Researcher: The target is a DUF4265 domain-containing protein from an unclassified Trichocoleus, possibly just one domain of it.

Its sequence is: MTGNQEPKLVKIVYILPEDDESAAVGEGLWAYALGDQLYELQNIPVCARHLNVEDIVRCEELPGERPLIKELVRRSGNQTLRVIFNDEAPEDDCVDIIIELKQRGIQYEKPAFKCYMFNIPPDSDYEWARDFLRAKEEEGLLCFDE

The starting design, a 75-residue minibinder, is: RDLLEQIGFDDLPYEIVDEDEDGYTAEGYDDDGRLVAVADVFMENGYLVADTRMIEPNEALRQPEIDYDFFFLPQ

This is the structural model for those sequences.
Amino acid sequence: MTGNQEPKLVKIVYILPEDDESAAVGEGLWAYALGDQLYELQNIPVCARHLNVEDIVRCEELPGERPLIKELVRRSGNQTLRVIFNDEAPEDDCVDIIIELKQRGIQYEKPAFKCYMFNIPPDSDYEWARDFLRAKEEEGLLCFDE
Amino acid sequence: RDLLEQIGFDDLPYEIVDEDEDGYTAEGYDDDGRLVAVADVFMENGYLVADTRMIEPNEALRQPEIDYDFFFLPQ
């Protein structure tokens, strides 16, 4: 109760390069403020495809603005699999796929309709997860991106 | 309205609620009429921002809610 010093969770922002084809020009991300302009990402980036959860980034800090990501400082070793389920895929099949990954300790986030982002930590079997999703893609249930 | 298309709400029926001079909220529904998405849309630092939360109707898949902020150039 008293004396518990938890990390400060804040929103930071990543702005995509001008030549990116995404409709969004940037995204907000939750991160722990580590001091010295360093932040540890606490959610899976959607637009910043070169960043993964728990990566440490350096931000520019300006008063009245979210810290702005300027550079990657340290990779976490996490990897991301980005899944979009096809409209015609039965809901039970989609649920079964997500549960299978979850039962193997693979955490996920849902940033959009039909879209699931899976975090594969460095001690998990990334190749199995990728091959599992590829098989479901071949069945016509989803598309995915590494 | 165009913003909602940019953040991928094209596949959902949605309704605009709580619109005022500072912004609006959009609610998205699935084919069964369940509320599955809420987005708050506002201006921040010269950007148009959509702060989106997905709502998982299936209890087995539920996670703590996380909002996702997407930034767009204003029209």

Where does the binder sit?

Modeller: It pairs a strand with the target's strand at Val25 to Gly28, near the target's Lys11, Arg66, Val46 and Cys47. It also covers the target's Tyr108 to Phe113 stretch and a neighbouring helix. All structures and outcomes here come from a predictive model, with no experimental confirmation. Each mutant is compared with the reference, the best design up to that point.

Researcher: What does E56R+D69N do to the starting design?

Modeller: It is predicted to bind much more weakly. In the reference, the binder's loop residue Glu56 hydrogen-bonds to target Tyr116, and its strand residue Asp69 forms salt bridges with target Lys11 and Arg66. The mutant has no reliable pose to inspect. Losing both acids while adding a positive charge may suit these basic surroundings poorly, but the replacements cannot be judged separately.

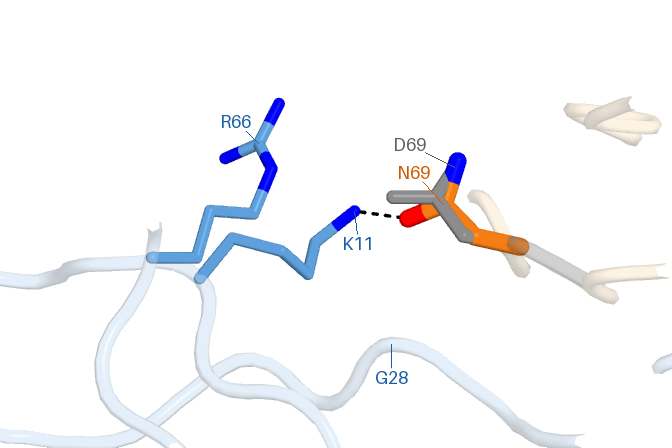
D69N beside target Lys11, Gly28 and Arg66, with the old side chain gray, the new one orange and target residues blue. Throughout, dashed lines are the polar contacts of just the one model drawn; some don't hold up in repeat predictions, and the text doesn't count them.

Researcher: And D67I+D69E?

Modeller: Predicted binding is about the same. The binder's Glu69 preserves the salt bridges and the backbone pairing with target Gly28. In the preceding loop, Ile67 gives up the aspartate's salt bridge to target Lys11 and touches target Trp30 through a backbone hydrogen bond. That bridge appears dispensable here.

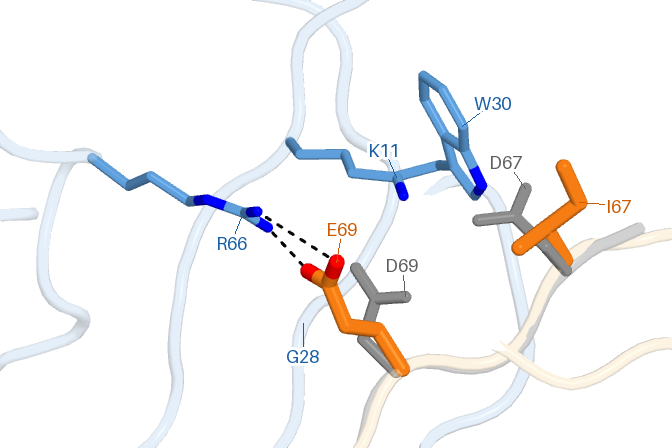
D69E and D67I with target Lys11, Gly28, Trp30 and Arg66.

Researcher: How about F71S+L73I?

Modeller: The prediction hardly moves. Serine at binder position 71 loses the ring's packing against target Val13, Glu27 and Arg66, but retains the backbone hydrogen bonds to Val25 and Gly26. The binder's Ile73 rests on target Val25 as leucine does. Strand pairing may matter more here than the ring.

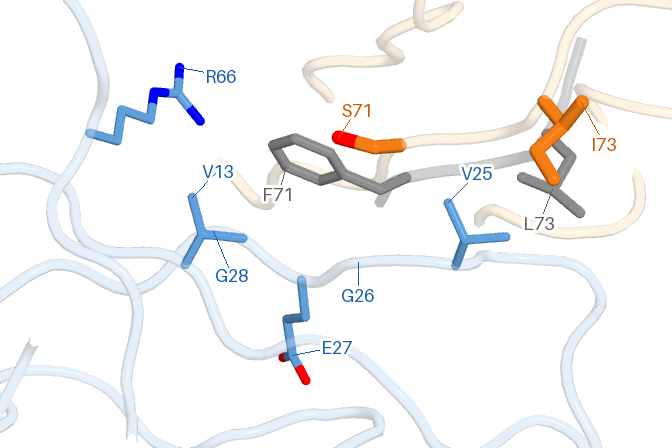
F71S and L73I near target Val13, Val25 to Gly28, and Arg66.

Researcher: What happens with E44W+F70W?

Modeller: This mutant is predicted to bind more weakly. Tryptophan at binder strand position 44 cannot keep the glutamate's salt bridge and only grazes target Arg66. The binder's Trp70 still covers target Val46 and Cys47 and also reaches Pro111, while its Asp51 loses a salt bridge to target Lys11. Lost charge pairing or added bulk could be responsible.

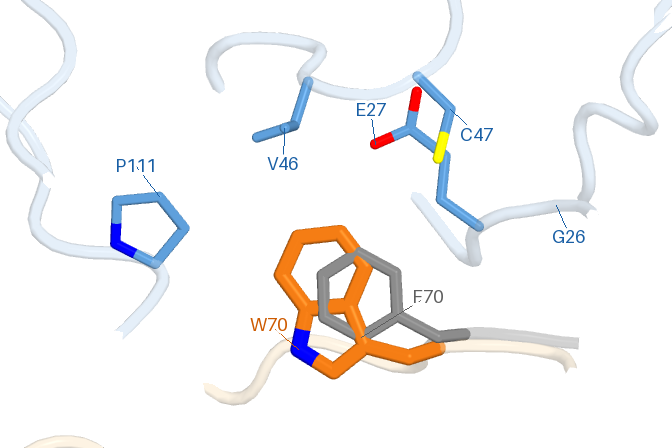
F70W among target Gly26, Glu27, Val46, Cys47 and Pro111.

Researcher: What about Q6R+Q63T?

Modeller: No real change in binding is predicted. Position 6, in the binder's helix, makes no lasting target contact with either side chain. The binder's loop residue Thr63 still lies against target Tyr108 but loses the glutamine's hydrogen bond to its backbone. A new backbone bond from binder Arg62 to target Lys102 may compensate.

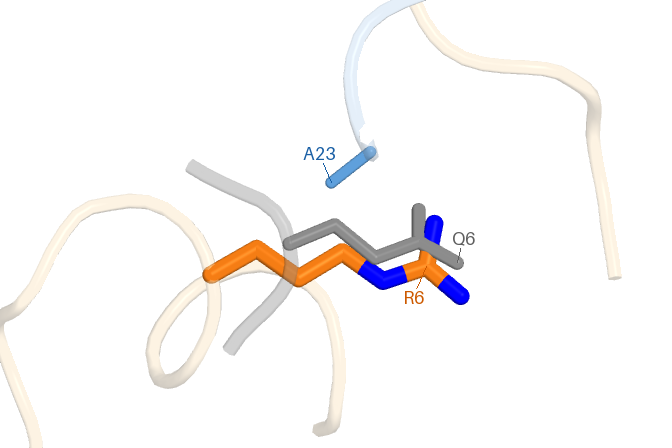
Q6R near target Ala23.

Researcher: And D11W+L73A?

Modeller: Expected affinity stays about level. The binder's loop residue Asp11 only brushes target Phe113, whereas tryptophan spreads over Asp87, Phe113 and Lys114. Meanwhile the shorter Ala73 nearly loses touch with target Val25. The effects may cancel, or both may be small.

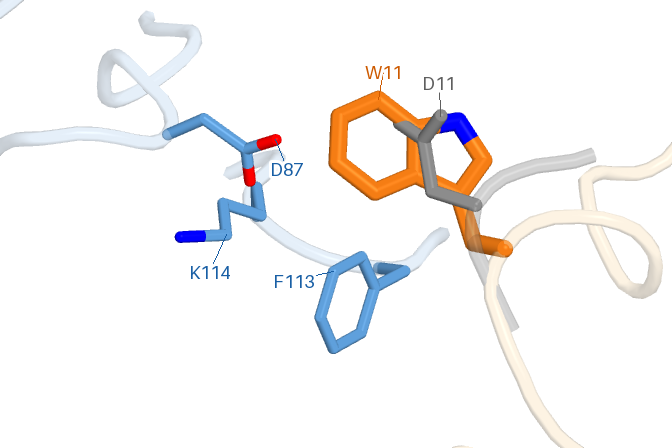
D11W against target Asp87, Phe113 and Lys114.

Researcher: How does L12F+F70V fare?

Modeller: It is predicted to bind about as tightly as the reference. The binder's loop residue 12 leans on target Phe113 as either leucine or phenylalanine. Its Val70 no longer packs against target Val46 and Cys47, and only skims Ala24, Gly26 and Glu27. The contacts do not explain why that costs so little.

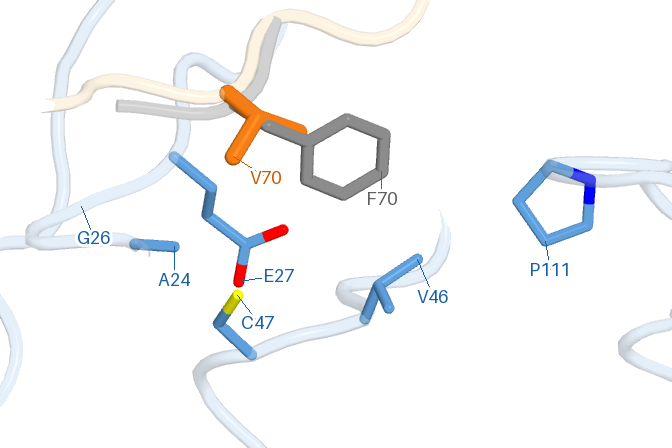
F70V with target Ala24, Gly26, Glu27, Val46, Cys47 and Pro111.

Researcher: What does Q6L+Y68H give?

Modeller: This one is predicted to bind more tightly, and it becomes the reference. The binder's Leu6 gains a nonpolar contact with target Ala23. On the pairing strand, His68 keeps the tyrosine's hydrogen bond to target Glu109 and its packing on Pro111, and trades Val46 and Lys110 for packing against Glu109. Binder Phe9 and Ala37 also settle onto target Phe113, while binder Glu56 loses its bond to target Tyr116. The smaller polar ring may fit better beside the glutamate, but either replacement could supply the gain.

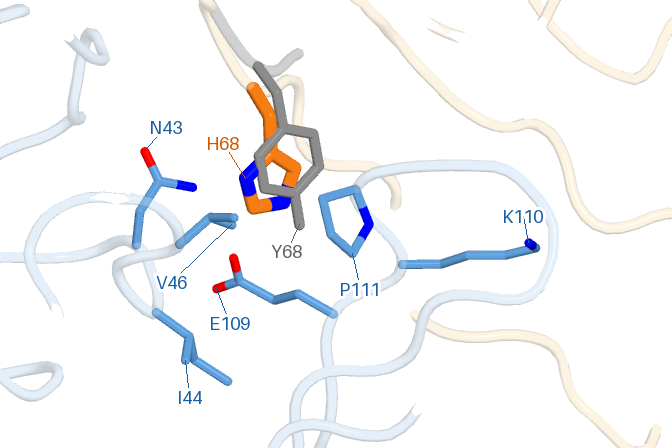
Y68H among target Asn43, Ile44, Val46, Glu109, Lys110 and Pro111.

Researcher: On that reference, what about F42Y+D51N?

Modeller: Binding is predicted to be much the same. The hydroxyl of binder Tyr42 allows a hydrogen bond to target Arg66, which phenylalanine hardly reaches. On the adjacent binder strand, neutral Asn51 loses the salt bridge to target Lys11, and Thr52 gains a hydrogen bond to the backbone of target Pro111. These may roughly balance.

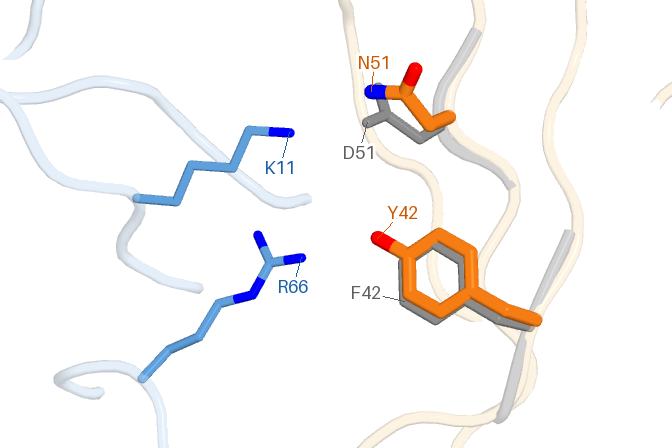
F42Y and D51N with target Lys11 and Arg66.

Researcher: And P13D+L48V?

Modeller: Neither tighter nor weaker binding is predicted. Binder positions 13, in a loop, and 48, in a strand, have no persistent target contact before or after. Around target Phe113, binder Asp11 moves in as Phe9 and Ala37 let go, suggesting that this packing can rearrange cheaply.

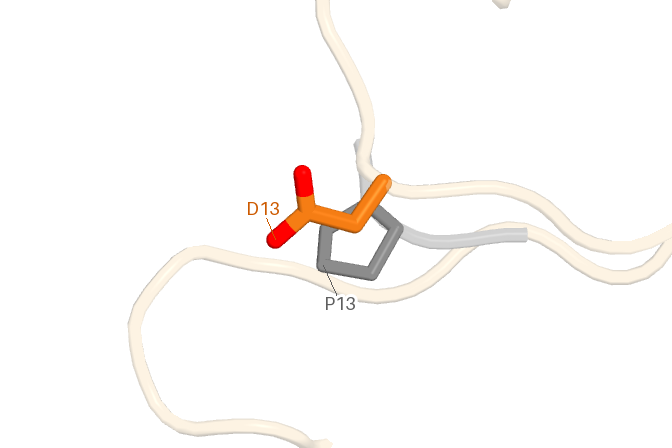
P13D, with no target residue close enough to draw.

Researcher: What comes of R34N+D51N?

Modeller: Predicted affinity is essentially unchanged. The binder's loop position 34 has no stable target contact in the reference or the mutant. Its Asn51 again drops the bridge to target Lys11, and its Thr52 again bonds to target Pro111. Both mutants carrying D51N suggest that this charge is optional.

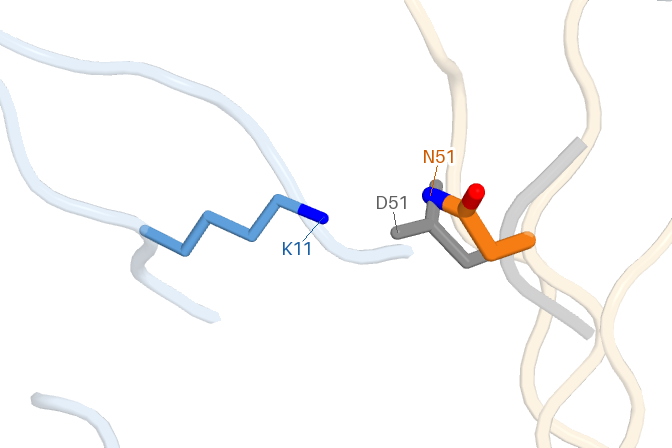
D51N beside target Lys11.

Researcher: How about D69Q+F70L?

Modeller: It comes out about even with the reference in predicted binding. The binder's Gln69 loses the salt bridges to target Lys11 and Arg66 but stays paired with the Gly28 backbone. Its Leu70 holds target Val46 and releases Cys47, while its His68 gains packing on target Val46 and Met117. So an acid at 69 is not indispensable, and lost charge there seems insufficient to explain E56R+D69N.

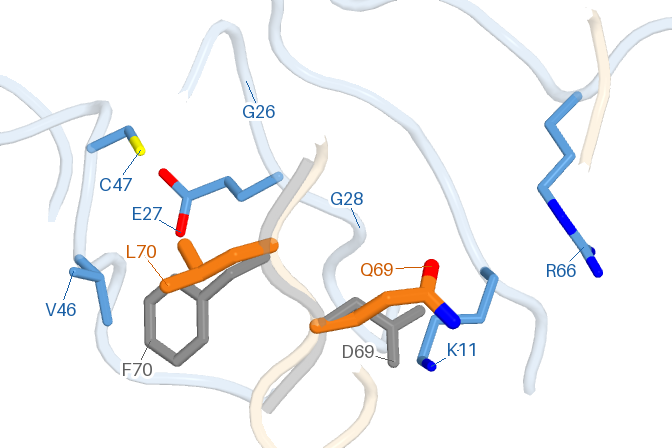
D69Q and F70L with target Lys11, Gly26 to Gly28, Val46, Cys47 and Arg66.

Researcher: And L12V+D67E?

Modeller: There is little difference in modelled binding. The binder's Val12 still touches target Phe113, so several hydrophobic sizes seem acceptable there. Its longer Glu67 keeps the salt bridge to target Lys11 but loses hydrogen bonds to Trp30 and Asn43. Binder Ile66 also slips off those same target residues, at no evident cost.

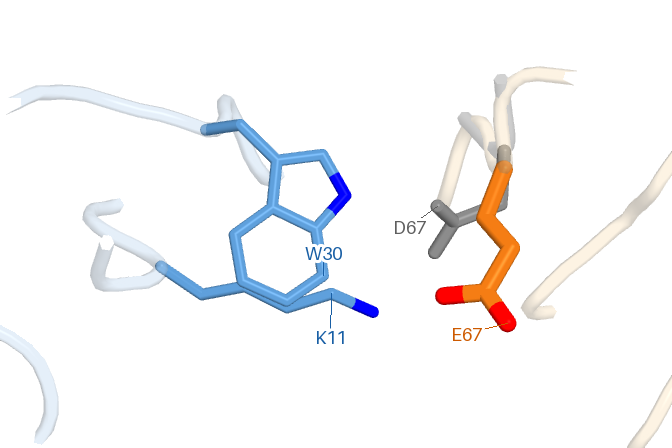
D67E with target Lys11 and Trp30.

Researcher: What is the result for A60S+F71E?

Modeller: Much weaker binding is predicted. The binder's loop residue Ser60 keeps alanine's backbone bond to target Lys102. Its Glu71 retains the strand pairing, still touches target Val13 and even gains a salt bridge to Arg66. Since serine is tolerated at 71, losing the ring is an unlikely explanation. A charge against nonpolar Val13 and near the target's acidic Glu27 may be costly, though A60S could contribute.

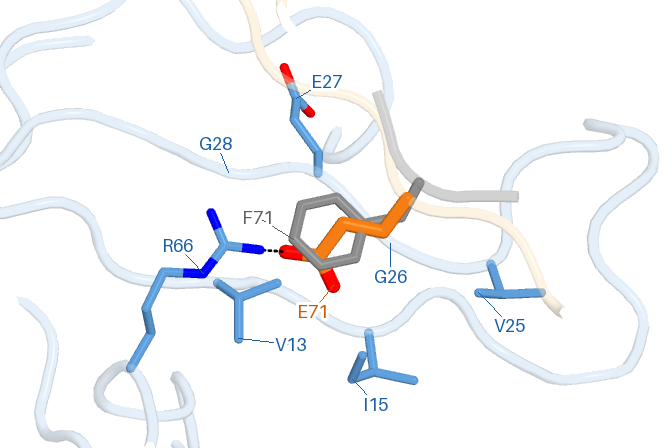
F71E among target Val13, Ile15, Val25 to Gly28, and Arg66.

Researcher: What about L3I+L73E?

Modeller: The mutant is predicted to bind more tightly and takes over as the reference. The binder's helix position 3 has no sustained target contact either way. Its Glu73, just past the pairing strand, lies against target Val25 as leucine does, perhaps with its carboxylate in water. Binder Leu6 loses its contact with target Ala23. These contacts do not account for the gain, and neither replacement can be credited alone.

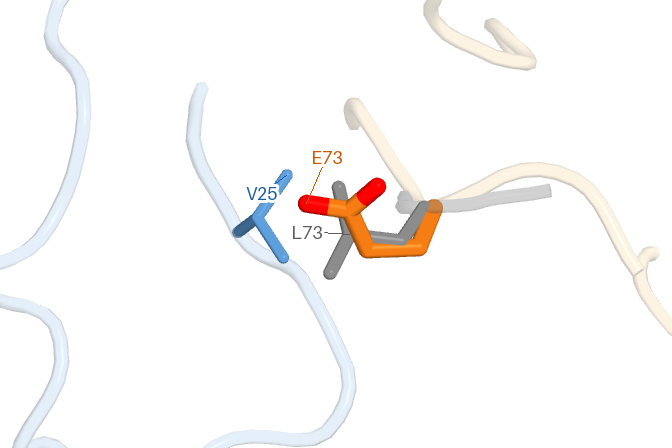
L73E beside target Val25.

Researcher: From there, what does I66G+D67A do?

Modeller: It is predicted to bind more weakly. In the reference, the binder's loop residue Ile66 packs against target Trp30, Asn43 and Glu109, while its Asp67 bonds to target Lys11 and Trp30. Glycine and alanine leave only glancing contacts. Other replacements at 67 are tolerated, so the likelier cause is stripping both side chains together, or the flexibility that glycine adds.

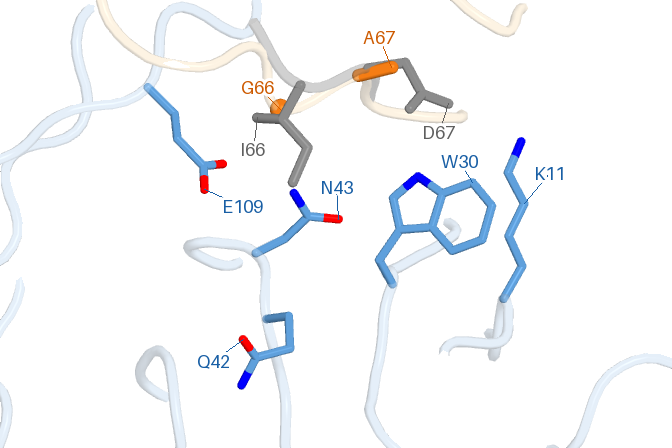
D67A and I66G with target Lys11, Trp30, Gln42, Asn43 and Glu109.

Researcher: And E56L+F70A?

Modeller: The prediction is for far weaker binding. In the reference, binder Glu56 only grazes target Lys110 and Tyr116, while binder Phe70 covers target Val46 and Cys47. The mutant cannot be placed with confidence. Alanine may be too small for that hydrophobic patch, but this is also another large loss involving position 56.

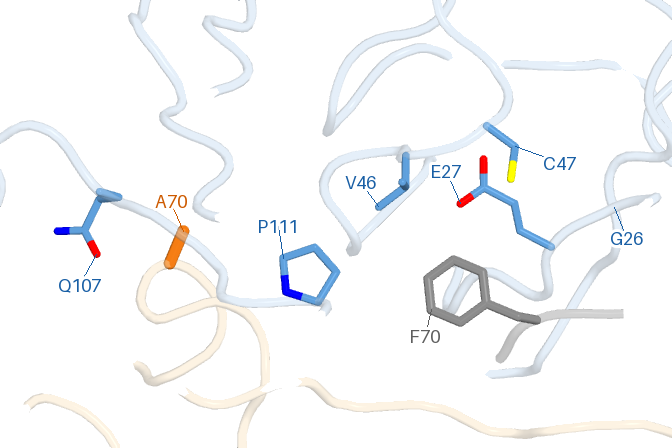
F70A overlaid on the reference's pose, with target Gly26, Glu27, Val46, Cys47, Gln107 and Pro111.

Researcher: How does F42K+F70S fare?

Modeller: It too is predicted to bind much more weakly, with no dependable pose. Lysine puts a positive charge at binder position 42, where phenylalanine just reaches target Arg66, and serine removes the binder's ring from target Val46 and Cys47. Repulsion is plausible, as is a need for more nonpolar bulk at 70, where valine and leucine are tolerated.

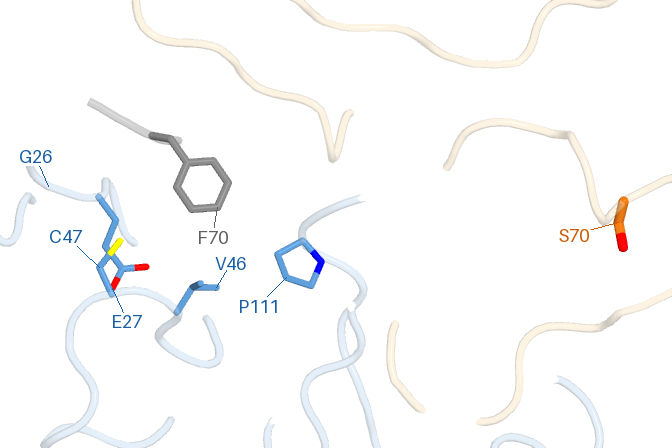
F70S overlaid on the reference's pose, with target Gly26, Glu27, Val46, Cys47 and Pro111.

Researcher: Which design is best overall?

Modeller: The one carrying L3I+Q6L+Y68H+L73E. It is predicted to bind more tightly than the starting design, and its interface is modelled with confidence.

Its sequence is: RDILELIGFDDLPYEIVDEDEDGYTAEGYDDDGRLVAVADVFMENGYLVADTRMIEPNEALRQPEIDHDFFFEPQ

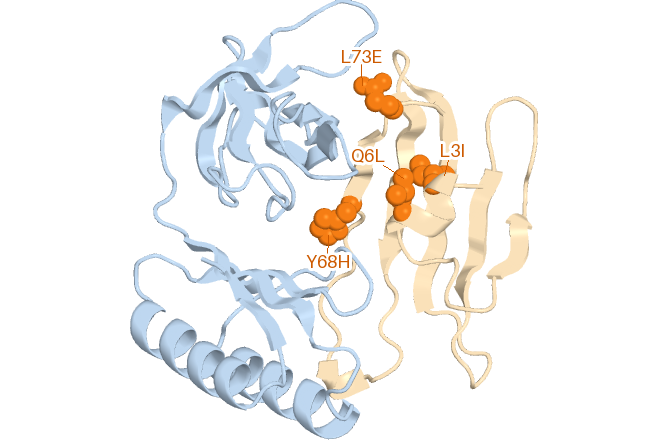
The whole final complex, with the target pale blue, the binder pale orange and side chains that differ from the start as orange spheres.

Researcher: What does this target want from a binder?

Modeller: The predictions favor a strand whose backbone, at binder positions 69 and 71, pairs with target Val25, Gly26 and Gly28. They favor a medium to large hydrophobic residue at 70, facing target Val46 and Cys47, an uncharged one at 71, and enough side chain at 66 and 67 to cover target Trp30. The best design has histidine at 68, bonded to target Glu109, and glutamate at 73, though each arrives with a partner replacement.

Binder acids at 44, 51, 67 and 69 complement target Lys11 and Arg66, but the last three can each be given up in some mutant. Hydrophobic residues at binder 12 and 54 cover target Phe113, and binder Leu61 meets the target helix at Val95, Ile98 and Ile99. Positions 54 and 61 are never varied, so their importance is inferred from contacts alone.

The predictions argue against alanine or serine at 70, glutamate at 71, trimming 66 and 67 together, tryptophans at both 44 and 70, lysine at 42, and replacing binder Glu56. Each warning comes from paired replacements, so the blame for any single one remains uncertain.